# Substitutions in an antibody Fv designed against a Spongiibacter HPt domain-containing protein

Target, an HPt domain-containing protein from Spongiibacter: MYGRIFTVPNPSHQDINEELRQLQRDYIKKLPGRVTQLVEAWTSNLAQPKEETLQDIYRQAHTIAGTSGVLGIDEVSQAARAIEQVIKERESNDSLSAEETSAAQHSIDILRELSTSSEIKIREINLQRR

Starting Fv, numbered sequentially along each chain: VH: EVQLVQSGAELKKPGESLKISCKASGYSKTFLIIVWVRQMPGEGLEWMGSIYDGFSFIRYSLSFEGRVTFSVDKSTTTAYLQWSSLKVSDSAIYYCARLLVPSPVVRILDPWGQGTLVTVSS VL: DIVMTQSPSSLSASVGDRVTITCRASQSISNELNWYQQKPGKAPKVLIYAASSLQSGIPSRFSGSGSGSHFTLTISSLQPEDFATYYCQEDSRSLIFTFGQGTKVEIK

All structures and binding outcomes described here were computed predictions, not measurements.

1. VH Phe31 to Val and VH Leu100 to Tyr together ranked better than the starting design. In CDR-H1, Phe31 had rested against target Gln85, Val86 and Ala103, whereas the smaller Val only grazed target Glu99, Glu100 and Ala103. In CDR-H3, Tyr100 packed against target Ser102, which Leu had scarcely reached. VL Ser94 gained hydrogen bonds to target Glu113, and VL Leu95 lost its packing on target His106. The new contacts may have outweighed those lost, although neither change was tested alone. This mutant became the reference.

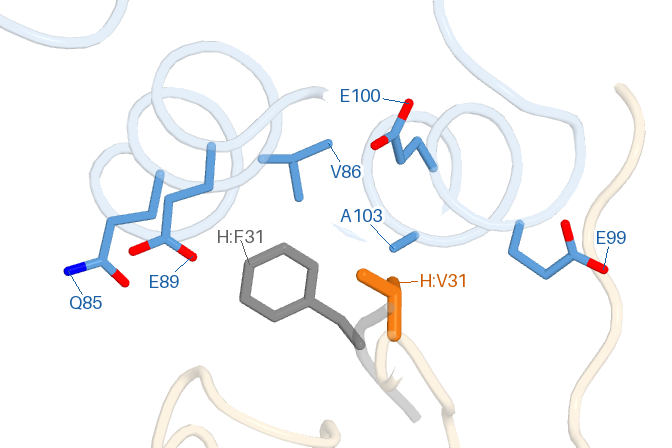
VH Phe31 to Val, with the old side chain in gray, the new one in orange, and target residues including Gln85, Val86, Glu99 and Ala103 in blue. These views use one predicted model apiece and draw its polar contacts as dashes; the description keeps to bonds found in a majority of the models.

2. VH Pro104 to Asn with VL Ser92 to Tyr was predicted to be strongly deleterious. In the reference, Pro104 of CDR-H3 lay against target Gln105, and Ser92 of CDR-L3 just reached target Glu113. The mutant could not be placed reliably on the target, so its contacts were unknown. A more flexible CDR-H3 or crowding by the large Tyr could have been responsible.

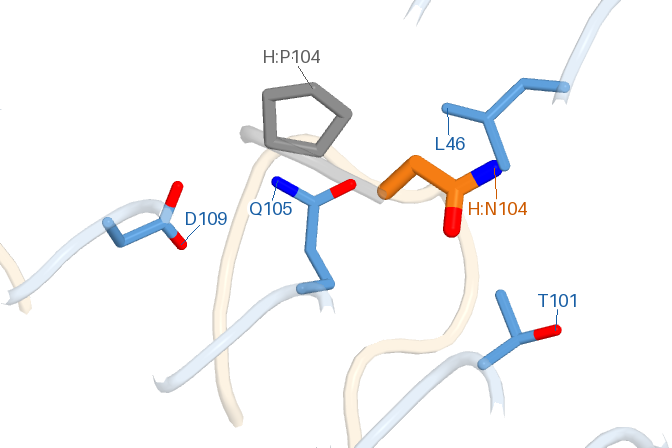
VH Pro104 to Asn, superimposed on the reference pose, with target Leu46, Thr101, Gln105 and Asp109.

3. VH Ile33 to Pro and VL Arg93 to Lys were jointly predicted to be neutral. Ile33 of CDR-H1 had packed against target Ala103 and His106, while Pro kept only a light contact with His106. VL Lys93 preserved the positive charge of Arg and its marginal contact with target Glu113. New packing of VH Phe57 against target Glu75 may have offset the loss in CDR-H1. Neither change was kept.

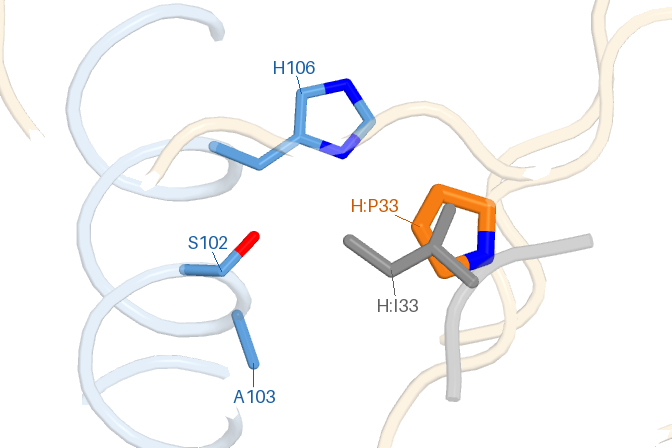
VH Ile33 to Pro beside target Ser102, Ala103 and His106.

4. The mutant combining VH Val31 to His with VH Tyr100 to Leu ranked worse. Neither new residue held a stable contact, so the packing of VH Tyr100 against target Ser102 disappeared. VH Val101 also lost its packing on target His106, and VL Ser94 its hydrogen bonds to target Glu113. Gains elsewhere, including a salt bridge from VH Arg59 to target Glu113, apparently did not compensate. The result was consistent with a useful role for VH Tyr100 but did not isolate it.

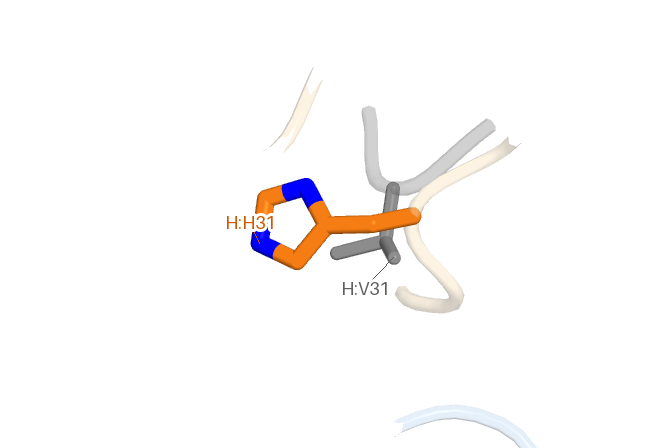
VH Val31 to His, with the reference superimposed on the mutant pose and no target residue near enough to be drawn.

5. VH Phe55 to Leu ranked about level with the reference. This CDR-H2 residue exchanged packing against target Gln85 and Val86 for packing against Ala82, about a turn earlier on the same helix. A smaller hydrophobic side chain thus seemed adequate on this surface, but offered no predicted advantage, and Phe was retained.

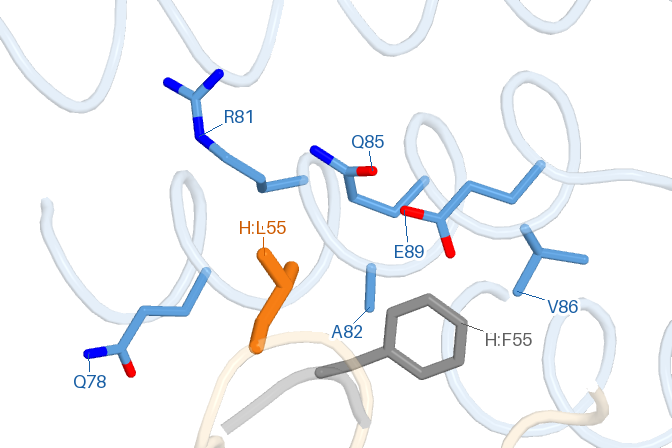
VH Phe55 to Leu among target residues including Ala82, Gln85 and Val86.

6. VH Leu99 to Ile with VL Leu95 to Phe ranked far worse. These leucines, in CDR-H3 and CDR-L3, had packed against target His106 and Ile110, respectively, which are neighbors on one helical face. No dependable model of the mutant complex emerged. Both changes preserved hydrophobicity, suggesting that side-chain shape mattered at one or both positions: Ile branches closer to the backbone, and Phe is bulkier.

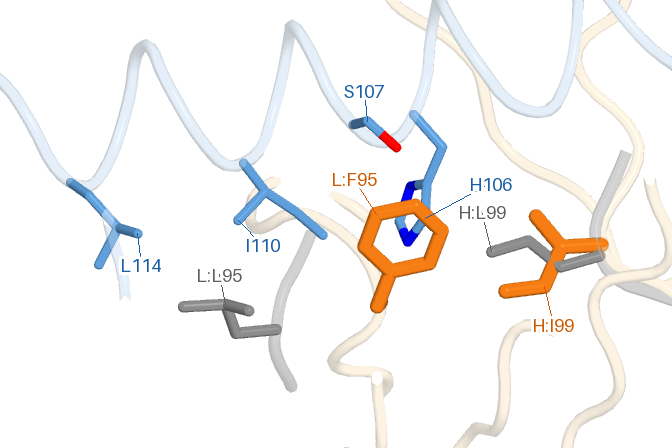
VL Leu95 to Phe and VH Leu99 to Ile, superimposed on the reference pose, with target His106, Ser107, Ile110 and Leu114.

7. VH Pro104 to Ile, made alone, was predicted to be strongly deleterious. Pro had contacted target Gln105, whereas the mutant had no well-defined placement from which to read contacts. Because proline restricts the backbone, it may have helped to shape CDR-H3. That reading would also fit mutant 2, in which the replacement was polar.

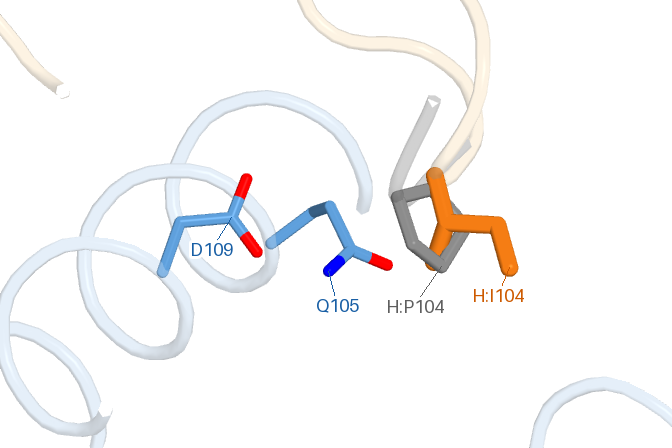
VH Pro104 to Ile near target Gln105 and Asp109.

8. Pairing VH Phe57 to Leu with VH Pro104 to Ile gave a mutant that ranked worse. Phe57 of CDR-H2 had packed against target Gln78 and Ile110, while Leu only brushed these residues and Ala79. Here VH Ile104 did pack against target Gln105, and VH Val101 gained packing on target Ser102. Proline was therefore not essential for a modelled complex, although every mutant lacking it ranked lower. The contacts did not explain why this pair fared less badly than mutant 7.

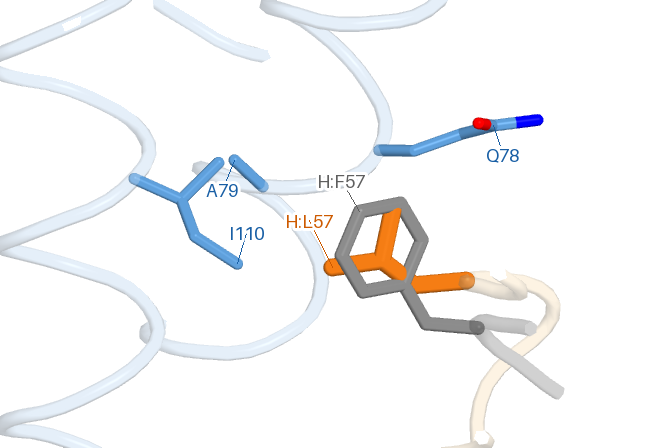
VH Phe57 to Leu with target Gln78, Ala79 and Ile110.

9. VH Tyr100 to Asp and VH Val101 to Gln were together predicted to be strongly deleterious. In the reference, VH Tyr100 lay against target Ser102, while VH Val101 made a backbone hydrogen bond to that serine and packed against target Gln105 and His106. The mutant's position on the target was uncertain. Charged or polar side chains are costly to bury and may have suited this patch poorly.

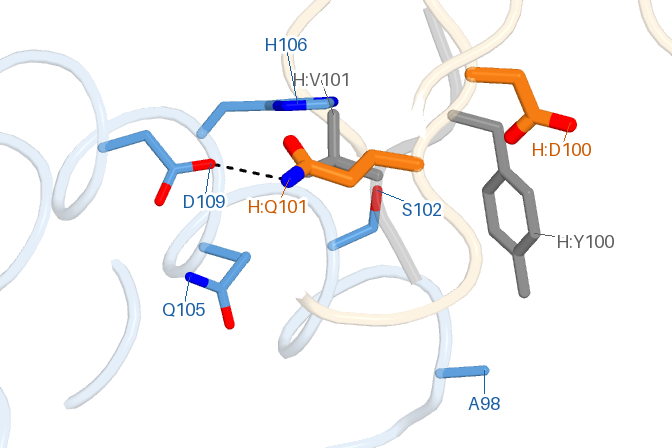
VH Val101 to Gln and VH Tyr100 to Asp, with target residues including Ser102, Gln105 and His106.

10. VH Tyr52 to Leu with VH Val101 to Ala ranked far worse. Tyr52 of CDR-H2 had hydrogen-bonded to target His106 and packed against both it and Ile110. Leu lacks the ring and hydroxyl for that combination, and Ala shortened a side chain that had met target Gln105 and His106. No reliable complex was obtained, and this mutant alone could not separate the two effects.

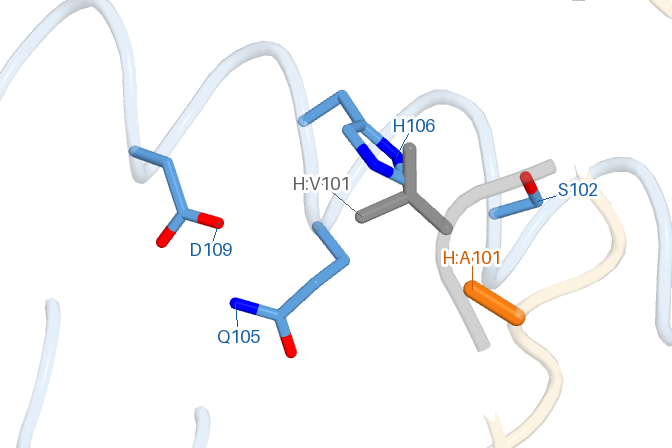
VH Val101 to Ala near target Ser102, Gln105, His106 and Asp109.

11. VH Phe57 to Tyr with VH Val101 to Ala was predicted to be beneficial. The Fv shifted, and VH Tyr57 packed against target Glu75, Ile110, Glu113 and Leu114, where Phe had met Gln78 and Ile110. A ring with a polar tip plausibly suited this mixed hydrophobic and acidic patch. VH Ala101 kept the backbone hydrogen bond to target Ser102 and the packing on Gln105, though not on His106. VH Phe55 gained contacts with target Glu75, Gln78 and Ala79, while VH Pro104 lost its packing on target Gln105 and VL Ser94 its backbone hydrogen bond to target Glu113. The tolerance of VH Ala101 here pointed to VH Leu52 as the likelier problem in mutant 10. Both changes entered the reference.

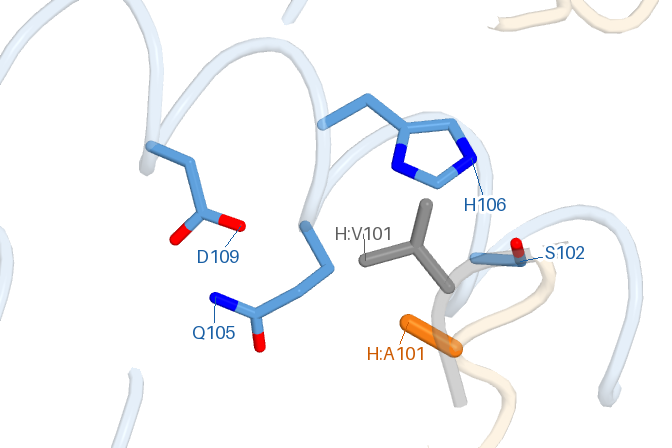
VH Val101 to Ala, shown with target Ser102, Gln105, His106 and Asp109.

12. VH Tyr57 to Asp with VH Ser103 to Gly ranked far worse. VH Tyr57 had covered target Glu75, Ile110, Glu113 and Leu114, whereas VH Ser103 had only skimmed target Thr101. The mutant could not be positioned with confidence. Asp would remove the ring and bring a negative charge toward the target glutamates, a plausible cause, although Gly may also have loosened CDR-H3.

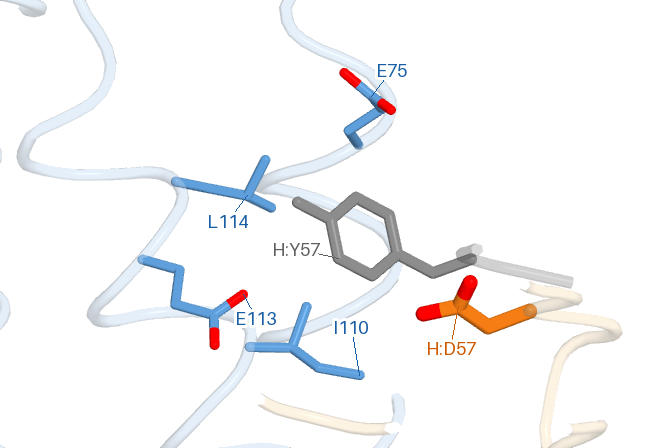
VH Tyr57 to Asp with target Glu75, Ile110, Glu113 and Leu114.

13. The mutant carrying VH Val31 to Tyr and VH Arg59 to Lys ranked better. Val had made only glancing contact with target Ala103, His106 and Ser107, whereas Tyr packed against target Ala82 and Val86. Lys59 of CDR-H2 preserved the salt bridge to target Glu113, although VH Tyr57 no longer packed against that glutamate. Covering the hydrophobic patch with a ring seemed the likelier source of the gain, but the changes were not separated. Both were carried forward.

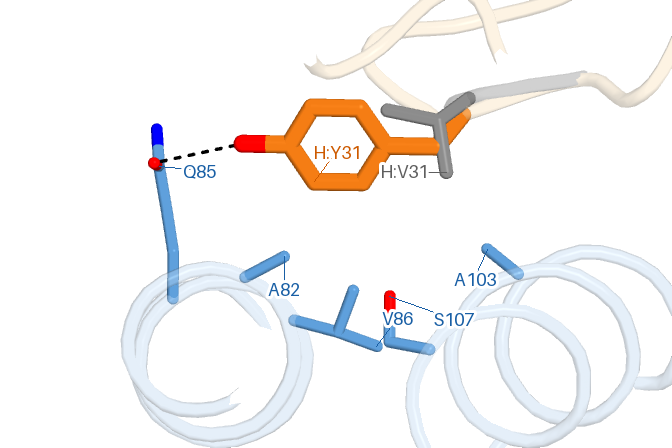
VH Val31 to Tyr with target Ala82, Gln85, Val86, Ala103 and Ser107.

14. VH Gly54 to Ala was predicted to be beneficial. Gly had made no lasting target contact, and the added methyl group only just reached target Ala82. Nearby in CDR-H2, however, Tyr52 gained a hydrogen bond to the backbone of target Ala103 and packing against target Ser107, and VH Phe55 gained packing against target Ile110. Ala may therefore have acted indirectly, by restricting the loop and positioning its aromatic neighbors. This mutant became the reference.

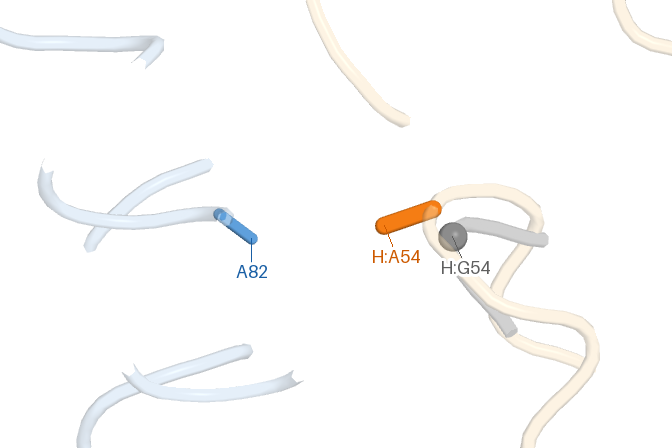
VH Gly54 to Ala beside target Ala82.

15. VH Tyr52 to Ser ranked far worse. Tyr had packed against target His106, Ser107 and Ile110 and hydrogen-bonded to Ser107 and the Ala103 backbone. Ser retained only a faint contact with target His106, presumably because it was too short to deliver its hydroxyl to the same partners. The losses extended to the packing of VH Tyr57 on target Glu75 and of VH Tyr100 on target Glu99, and to the backbone hydrogen bond from VH Leu99 to target His106. This single change suggested that VH Tyr52 anchored the surrounding interface.

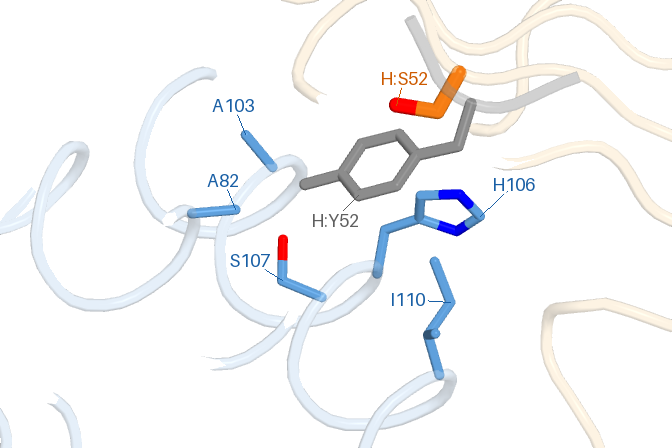
VH Tyr52 to Ser among target residues including Ala103, His106, Ser107 and Ile110.

16. VH Ile33 to Glu with VL Ser94 to Thr was predicted to be strongly deleterious. Glu still packed against target His106, while Thr lost the slight contacts that Ser had made with target Asp109 and Glu113. VH Tyr52 lost its hydrogen bonds to target Ala103 and Ser107, and VH Tyr31 its packing on target Ala82. New packing by VH Phe55 and VL Leu95 evidently did not make up for this. A carboxylate in the core of the interface may have disturbed VH Tyr52, although a contribution from the VL change could not be excluded.

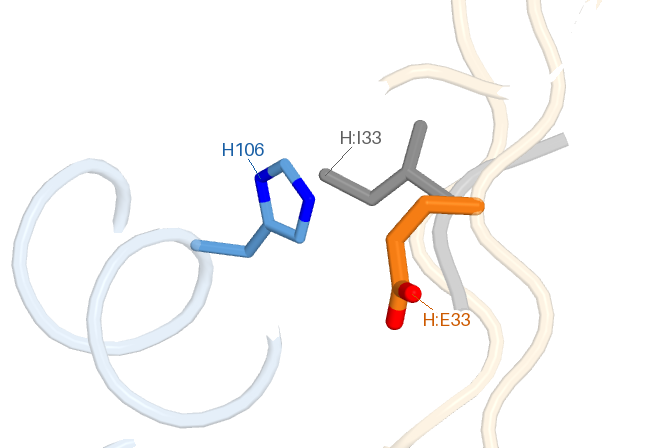
VH Ile33 to Glu beside target His106.

The best design overall was mutant 14, which ranked far better than the starting Fv and had a confidently predicted interface. Its net changes, all in VH, were Phe31 to Tyr, Gly54 to Ala, Phe57 to Tyr, Arg59 to Lys, Leu100 to Tyr and Val101 to Ala.

Final Fv: VH: EVQLVQSGAELKKPGESLKISCKASGYSKTYLIIVWVRQMPGEGLEWMGSIYDAFSYIKYSLSFEGRVTFSVDKSTTTAYLQWSSLKVSDSAIYYCARLYAPSPVVRILDPWGQGTLVTVSS VL: DIVMTQSPSSLSASVGDRVTITCRASQSISNELNWYQQKPGKAPKVLIYAASSLQSGIPSRFSGSGSGSHFTLTISSLQPEDFATYYCQEDSRSLIFTFGQGTKVEIK

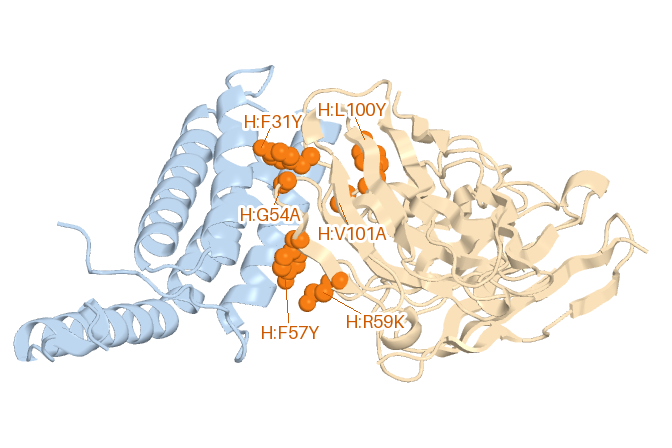
The whole final complex, with the target in pale blue, the Fv in pale orange and the side chains that differ from the start as orange spheres.

For this largely helical site, the predictions favored aromatic packing flanked by complementary charge. Single changes supported Tyr at VH 52 against target His106, Ser107 and Ile110, Ala over Gly at VH 54, and Pro at VH 104, which finally rested on target Leu46. Paired changes supported Tyr at VH 31 against target Ala82 and Val86, at VH 57 against target Glu75, Ile110 and Leu114, and at VH 100 against target Glu99 and Ser102. VH 55 accepted Phe or Leu, and VH 101 accepted Val or Ala, with a backbone hydrogen bond to target Ser102. VH Ile33, VH Leu99 and VL Leu95 completed the packing around target His106 and Ile110, while VH Lys59, Arg98 and Arg107 paired with target Glu113, Glu99 and Asp109, respectively.

The predictions disfavored shortening VH Tyr52 or replacing VH Pro104. On the weaker evidence of paired changes, they also disfavored acidic residues at VH 33, 57 and 100, which faced an already acidic surface, and reshaping the leucines at VH 99 and VL 95.